How does one antibody hold a surface that is both greasy and charged? This site on the phosphatase YidA, from Gammaproteobacteria, sets exposed nonpolar side chains on a helix beside loops rich in acids. A binder has to cover the former without stranding the latter away from water.

The target sequence: MAIKLIAIDMDGTLLNPQHEITPAVKSALDRARQQGVSIVLTTGRPFVGIQRYLMELDMQTPGQYAISNNGALVHQAEDGECVAESDADL

The starting antibody Fv: VH: DVQLKQSGPGLVQPSQSLSITCTVSGFSLTSDNVHWVRQSPGKGLEWLGVIFGSGRTRYNAAFISRLTISKDNSKSQVFFKMNSLQANDTGIYYCGRDDGRTGIDYWGQGTSVTVSS VL: DIQMTQTTSSLSASLGDRVTISCRASQDYDLVINWYQQKPDGTVKLLIYYASKLYSGVPSRFSGSGSGTDYSLTISNLEQEDIATYFCQQFNPLGSTFGGGTKLEIK

Predicted structure:
């Protein structure tokens, strides 16, 4: 049994310097998702700063998640609902 | 052919409820989202809320206490209910389809609502 | 909340003109910025999505540009049917916002 998850940092990995997802990156992620790999975007931005890229990747659907605010918040990708919160800076 | 057709009363008395039904065709309410937007003389276009394919809802914070959006997937109908209407709620109310890829790409014809003073 | 500002509320131009309508976002988050046309009869159509992508079936004389906080809609070779009010939108499920609109009239 192999359930795989990849967390991808937006500004350091997903996006090029022009803040774009290249066709090559999108194709690689689509292939991974077709093979059953779960993709989770992570960023220092608030959720509104992830929205565009979730839409471009066709990830604004049930059962998808995104991590915002440097790991502090976990969101449902469909509607941005916060489903987990961290107090790690205690 | 994607279509959204709106029904509902045009004249509402103060403190009463507004109900609008948006009947859709050409897409599935289980996959696509439906937004509600109003246009008032003083405020232009104002987003009110959305119901997602999953049935989850999000509301504009200014309306959350008096707005309920629901749907019946088998009837292809989305229901908009807003309570406690006041004169400044007068405007045109739209429903619109969002497939998660662009924006609100198909709009209903609008429902003109007048709240008598 | 992200505010969308269209400082020009109305604009007059002649047939055949090139017209540019501006919109500014209060924050720079690589927003989903869309443009809509509302005809005088109340009909609303999506013209541009993701700031610059032309929606299917929209005439090629419409174009969008911009990034960061500054965005614009351009209409080249203005036609009579382009009499409308144009709205920009920041699209997001946590709270979409529209600009105040720019009404375009033909001289």
């Amino acid at each position: 049994m192999a359930i795989k998850l990849i967390a991808i940092d937006m500004d350091g990995t997903l996006l090029n310097p022009q803040h774009e997802i290249t066709p090559a990156v999108k194709s690689a992620l689509d292939r991974a998702r077709q093979q059953g790999v779960s993709i989770v975007l992570t960023t220092g931005r608030p959720f509104v700063g992830i929205q565009r890229y979730l839409m471009e990747l066709d990830m604004q659907t049930p059962g998808q998640y995104a991590i915002s605010n440097n790991g502090a918040l976990v969101h449902q990708a469909e509607d941005g609902e916060c489903v987990a919160e961290s107090d790690a800076d205690l | 052919d994607v279509q959204l057709k709106q029904s509902g009363p045009g004249l509402v008395q103060p403190s009463q409820s507004l109900s609008i039904t948006c009947t859709v065709s050409g897409f599935s309410l289980t996959s696509d989202n439906v937004h509600w937007v109003r246009q008032s003389p003083g405020k232009g276009l104002e987003w009110l809320g959305v119901i997602f394919g999953s049935g989850r809802t999000r509301y504009n914070a200014a309306f959350i206490s008096r707005l309920t959006i629901s749907k019946d997937n088998s009837k292809s109908q989305v229901f908009f209910k807003m309570n406690s209407l006041q004169a400044n709620d007068t405007g045109i109310y739209y429903c619109g389809r969002d497939d998660g890829r662009t924006g609100i790409d198909y709009w209903g014809q609008g429902t003109s609502v007048t709240v008598s003073s | 909340d992200i505010q969308m500002t269209q400082t020009t509320s109305s604009l007059s131009a002649s047939l055949g003109d090139r017209v540019t309508i501006s919109c500014r976002a209060s924050q720079d988050y690589d927003l989903v910025i869309n443009w809509y046309q509302q005809k005088p009869d109340g009909t609303v159509k999506l013209l541009i999505y993701y700031a610059s992508k032309l929606y299917s079936g929209v005439p090629s004389r419409f174009s969008g540009s911009g990034s960061g906080t500054d965005y614009s809609l351009t209409i080249s070779n203005l036609e009579q049917e382009d009499i409308a009010t144009y709205f920009c939108q920041q699209f997001n499920p946590l709270g979409s916002t529209f600009g105040g609109g720019t009404k375009l009239e033909i001289k």

Numbering runs sequentially along each chain. Every structure and binding outcome here is computed by a model, and none is measured. Each trial alters the parent sequence, meaning the best design so far.

Would heavy-chain R58Y with light-chain V32L be expected to raise or lower binding? R58 lies against the target's D79 and forms a salt bridge with E81, while V32 touches Q51, R52 and M55 on the helix. Lower it sharply, the prediction says. The model cannot place this variant reliably. Tyrosine gives up a charge pair and leucine may crowd the helix, but either could be responsible.

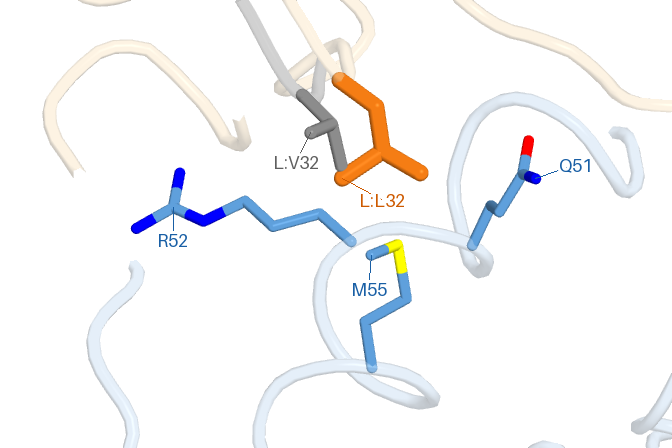
Light-chain V32L beside Q51, R52 and M55, with the old side chain gray, the new one orange and target residues blue. Only one of the repeated predictions is pictured each time, with dashes for its possible hydrogen bonds; the text goes by what most predictions agree on, which may be fewer bonds.

What do heavy-chain S54Y and light-chain V32I do to binding? S54 hydrogen-bonds to the target's E78, and V32 again starts against the helix. They are predicted to impair it. Y54 merely rests on E78, and I32 keeps R52 and M55 but loses Q51. Heavy-chain F52 also leaves E78, and heavy-chain R101 loses its salt bridge to D58, suggesting that the added bulk shifts the fit.

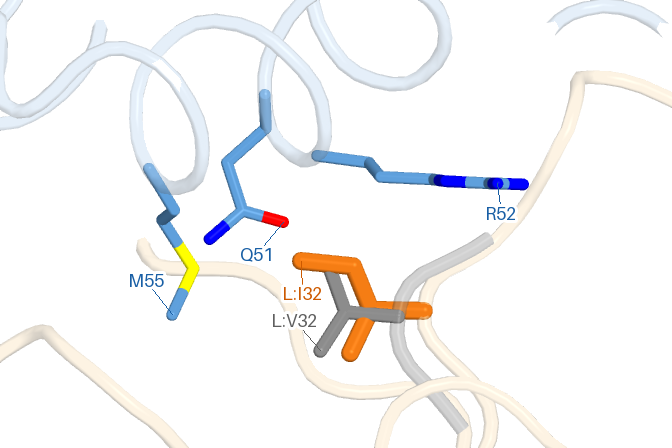
Light-chain V32I with target Q51, R52 and M55.

What is the verdict on light-chain D30Q and L94N? D30, in CDR-L1, hydrogen-bonds to the target's H19 and Y53 and pairs with R45; L94, in CDR-L3, covers F47 and G80. Unfavorable, with weaker predicted binding. No dependable pose emerges, though losing both an acid opposite arginine and a nonpolar neighbor for phenylalanine could plausibly cost something.

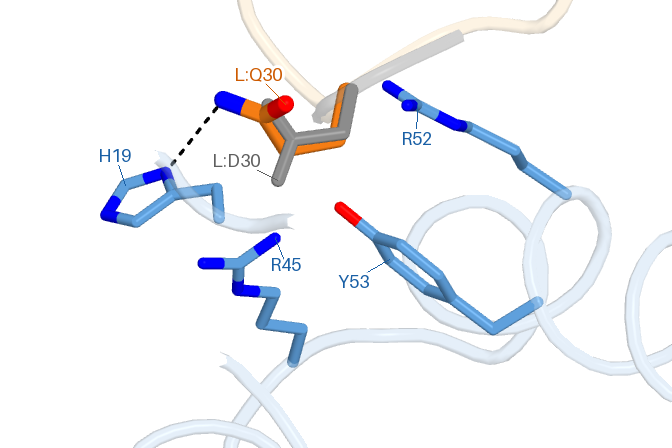
Light-chain D30Q with target H19, R45, R52 and Y53.

Are heavy-chain R101I and light-chain Y29T neutral together? R101, in CDR-H3, forms a salt bridge with the target's D58, and Y29 lies over P46 and V48. No, the model finds them strongly detrimental. The binding geometry becomes uncertain. Isoleucine cannot answer an acid, and threonine offers much less surface than an aromatic ring.

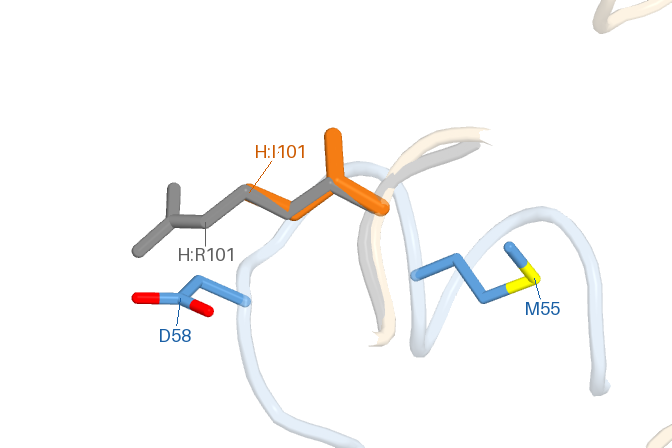
Heavy-chain R101I, overlaid on the parent's pose, with target M55 and D58.

Should light-chain L31W with V32E strengthen or weaken predicted binding? L31 only grazes the target's V48 and R52, next to where V32 meets the helix. Weaken it greatly, by the model's estimate. Glutamate might seem a natural partner for R52, but it would also bring charge close to M55, and tryptophan needs room. With no trustworthy pose, these remain guesses.

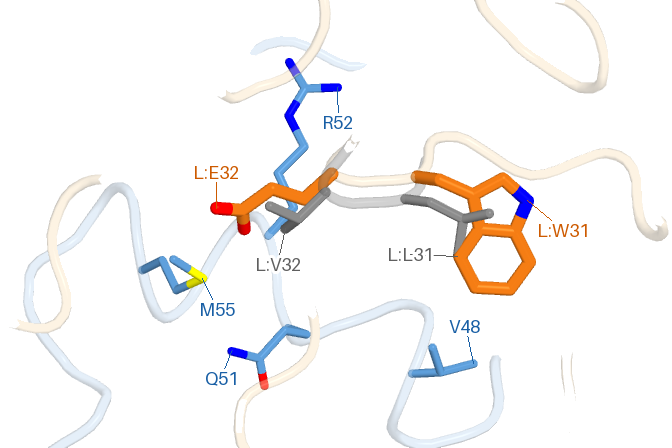
Light-chain V32E and L31W, overlaid on the parent's pose, with target V48, Q51, R52 and M55.

How about heavy-chain S54L with light-chain Y29F? The serine bonds to the target's E78, and the tyrosine covers P46 and V48. Predicted binding suffers. The variant's placement is unclear, but phenylalanine keeps the ring, whereas leucine cannot hydrogen-bond through its side chain. That makes S54L the likelier culprit, though it is not tested alone.

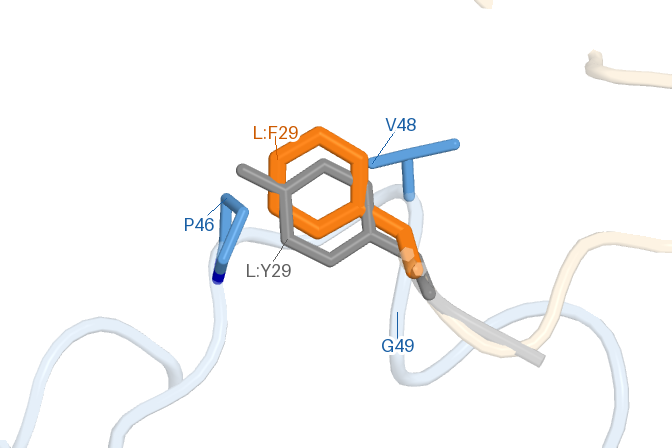
Light-chain Y29F with target P46, V48 and G49.

How does the model judge heavy-chain F52S with light-chain L31R? F52, in CDR-H2, rests against the target's E78 and D79, while L31 sits at the fringe of V48 and R52. Very unfavorably, with much weaker binding expected. It settles on no convincing arrangement. Serine removes a broad packing surface, and the new arginine may be repelled by R52.

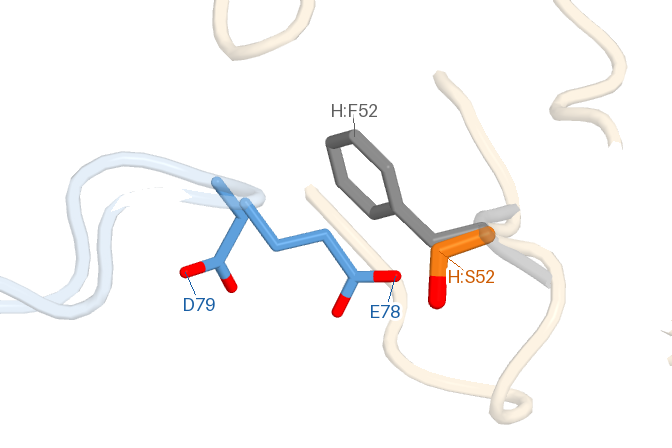
Heavy-chain F52S, overlaid on the parent's pose, with target E78 and D79.

Do light-chain Y29N and V32R leave binding as it is? Y29 covers the target's P46 and V48, and V32 sits against Q51, R52 and M55. No, they are predicted to be very harmful. There is no reliable structure to inspect, but both trade nonpolar packing for polar groups, and one puts a long cation beside R52.

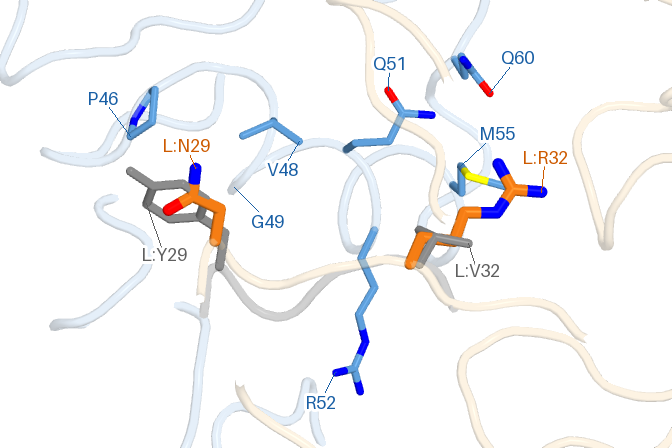
Light-chain Y29N and V32R, overlaid on the parent's pose, with target P46, V48, G49, Q51, R52, M55 and Q60.

Would light-chain N92Y with P93V be expected to raise or lower binding? In CDR-L3, N92 touches the target's V48, and P93 touches Q51 and D79. Raise it, the model predicts, and this becomes the parent sequence. Y92 covers F47 as well as V48. V93 keeps proline's contacts and adds a backbone hydrogen bond to Q51, while light-chain L94 now reaches D79. The ring probably buries more nonpolar surface, and valine supplies a backbone NH that proline lacks.

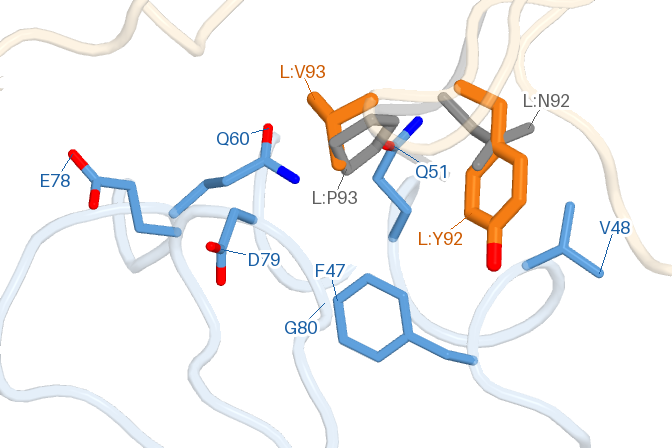
Light-chain P93V and N92Y with target F47, V48, Q51, Q60, E78, D79 and G80.

What do light-chain V32I and F91T do? V32 now touches the target's R52 and M55, and F91 lies on M55 while its backbone bonds to Q51. They severely impair predicted binding. The model gives no firm pose. Both positions border the methionine, and a slightly larger residue at 32 is unlikely to replace the ring lost at 91.

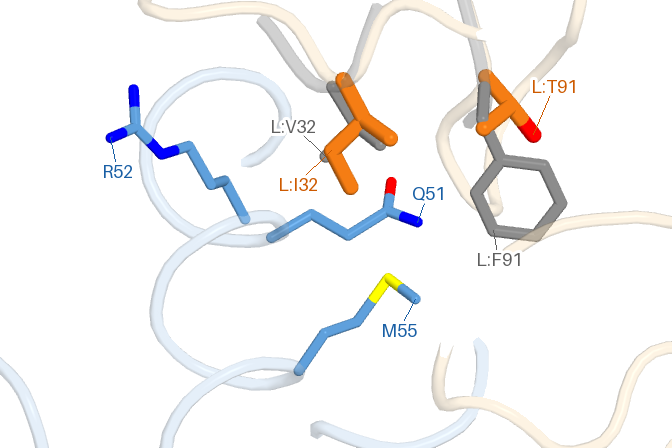
Light-chain V32I and F91T with target Q51, R52 and M55.

What is the verdict on heavy-chain F52L with light-chain Y29T? The two rings rest on the target's E78 and D79, and on P46 and V48, respectively. Unfavorable: computed binding weakens. L52 retains both contacts, but T29 loses P46 and only brushes V48 and G49. The exposed patch points to Y29T as the more probable cause.

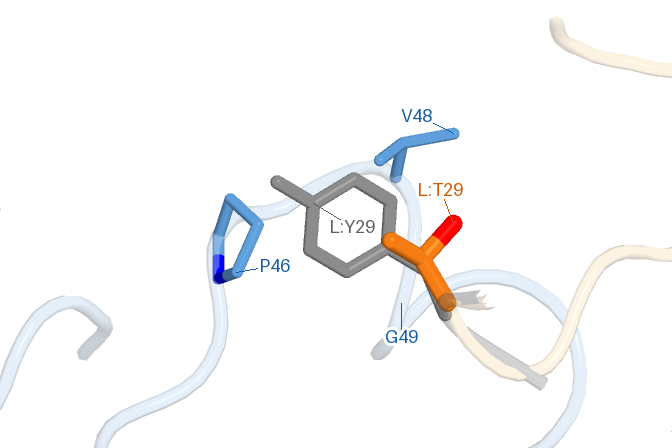
Light-chain Y29T with target P46, V48 and G49.

Are light-chain Y92F and V93L neutral? Y92 covers the target's F47 and V48, and V93 touches Q51 and D79, with a backbone bond to Q51. Yes, essentially neutral in the prediction, so the parent stays. F92 covers the same pair, suggesting that the hydroxyl is dispensable. L93 keeps the backbone bond and packs against Q60 and D79. Heavy-chain F52 and S54 lose their links to E78, and R58 a salt bridge to D79; the contacts do not explain why this costs so little.

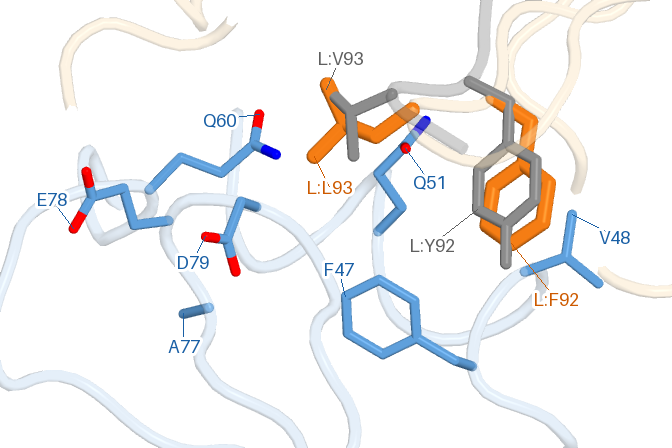
Light-chain V93L and Y92F with target F47, V48, Q51, Q60, A77, E78 and D79.

And would light-chain Y92F with V93P be predicted to raise or lower binding? As before, the tyrosine starts on the target's F47 and V48, and the valine on Q51 and D79. Lower it, by the model's estimate. F92 holds its patch and adds Q51, but P93 loses the backbone bond and only skims Q51, Q60 and E78. This variant differs from the previous one only at 93, which implicates proline, probably through its missing NH.

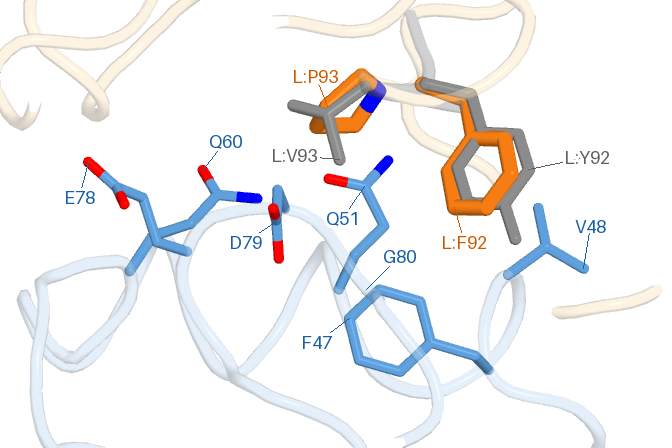
Light-chain V93P and Y92F with target F47, V48, Q51, Q60, E78, D79 and G80.

What do heavy-chain G100R and light-chain G95S do to binding? G100, in CDR-H3, scarcely reaches the target's M55 and Q60, and G95 has no lasting contact. They are predicted to improve it, and both carry forward. R100 lies against T61 and joins R101 in pairing with D58, while S95 still makes no stable contact. Light-chain Y92 gains a hydrogen bond to the V48 backbone, and L94 loses D79. The new salt bridge is the simplest explanation, though serine could influence loop shape.

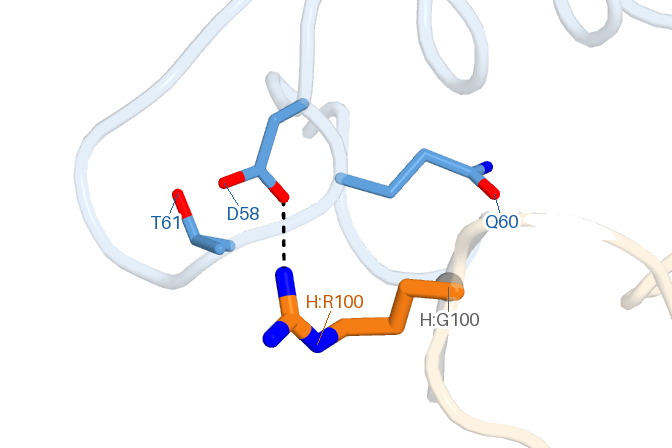
Heavy-chain G100R with target D58, Q60 and T61.

How does the model judge light-chain Y50F with L94R? Y50, in CDR-L2, rests on the target's M55 and E56, and L94 now touches just G80. Favorably, with stronger predicted binding, so both enter the parent sequence. F50 keeps tyrosine's contacts. R94 hydrogen-bonds to the backbones of D79 and G80 and forms a salt bridge with E81. Light-chain I2 also picks up V48, while V32 loses M55. Arginine probably drives the gain, since its long, charged side chain can serve backbone carbonyls and an acid together.

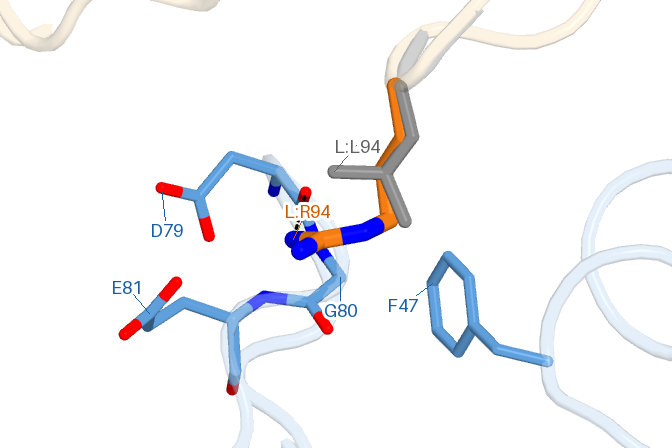
Light-chain L94R with target F47, D79, G80 and E81.

Is light-chain Y92R with V93G a neutral pair? Y92 covers the target's F47 and V48, and V93 packs against Q51 and D79 and bonds to Q51. No, it is predicted to be highly detrimental. R92 touches V48 and bonds to Q51 through its backbone but abandons F47, while G93 has no steady contact. Light-chain F91 loses its Q51 bond, R94 its E81 salt bridge and I2 its V48 contact. Heavy-chain R56 gains E81 and light-chain V32 regains M55, apparently too little to offset a loosened CDR-L3.

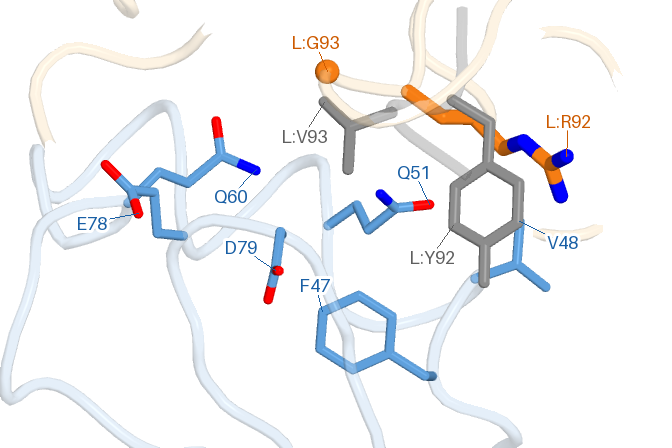
Light-chain Y92R and V93G with target F47, V48, Q51, Q60, E78 and D79.

The best design therefore carries heavy-chain G100R and light-chain Y50F, N92Y, P93V, L94R and G95S. Its predicted binding is far better than the start's, and its interface is modelled with confidence.

Its sequence: VH: DVQLKQSGPGLVQPSQSLSITCTVSGFSLTSDNVHWVRQSPGKGLEWLGVIFGSGRTRYNAAFISRLTISKDNSKSQVFFKMNSLQANDTGIYYCGRDDRRTGIDYWGQGTSVTVSS VL: DIQMTQTTSSLSASLGDRVTISCRASQDYDLVINWYQQKPDGTVKLLIYFASKLYSGVPSRFSGSGSGTDYSLTISNLEQEDIATYFCQQFYVRSSTFGGGTKLEIK

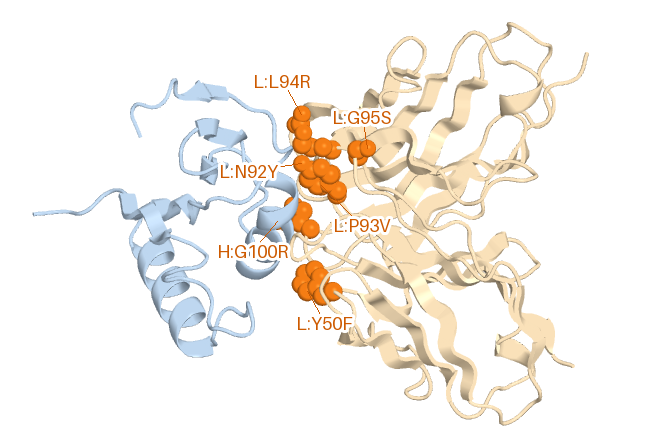
The final complex, with the target pale blue, the binder pale orange and side chains that differ from the start as orange spheres.

So what does this target want? The predictions favor arginines facing its acids: heavy-chain 100 and 101 at D58, and heavy-chain 56 and 58 with light-chain 94 along D79 to E81. They favor heavy-chain S54 and F52 at E78, and an acid at light-chain 30 among H19, R45 and Y53. The nonpolar patches suit light-chain aromatics, with 29 over P46 and V48, 92 over F47 and V48, and 50 and 91 on M55. Light-chain 93 does best with valine or leucine, its backbone bonded to Q51.

Since every change came paired, individual preferences remain inferences. Still, the predictions argue against proline or glycine at light-chain 93, larger or charged residues at light-chain 32, shrinking the contact rings, and removing the partners of the target's charged side chains.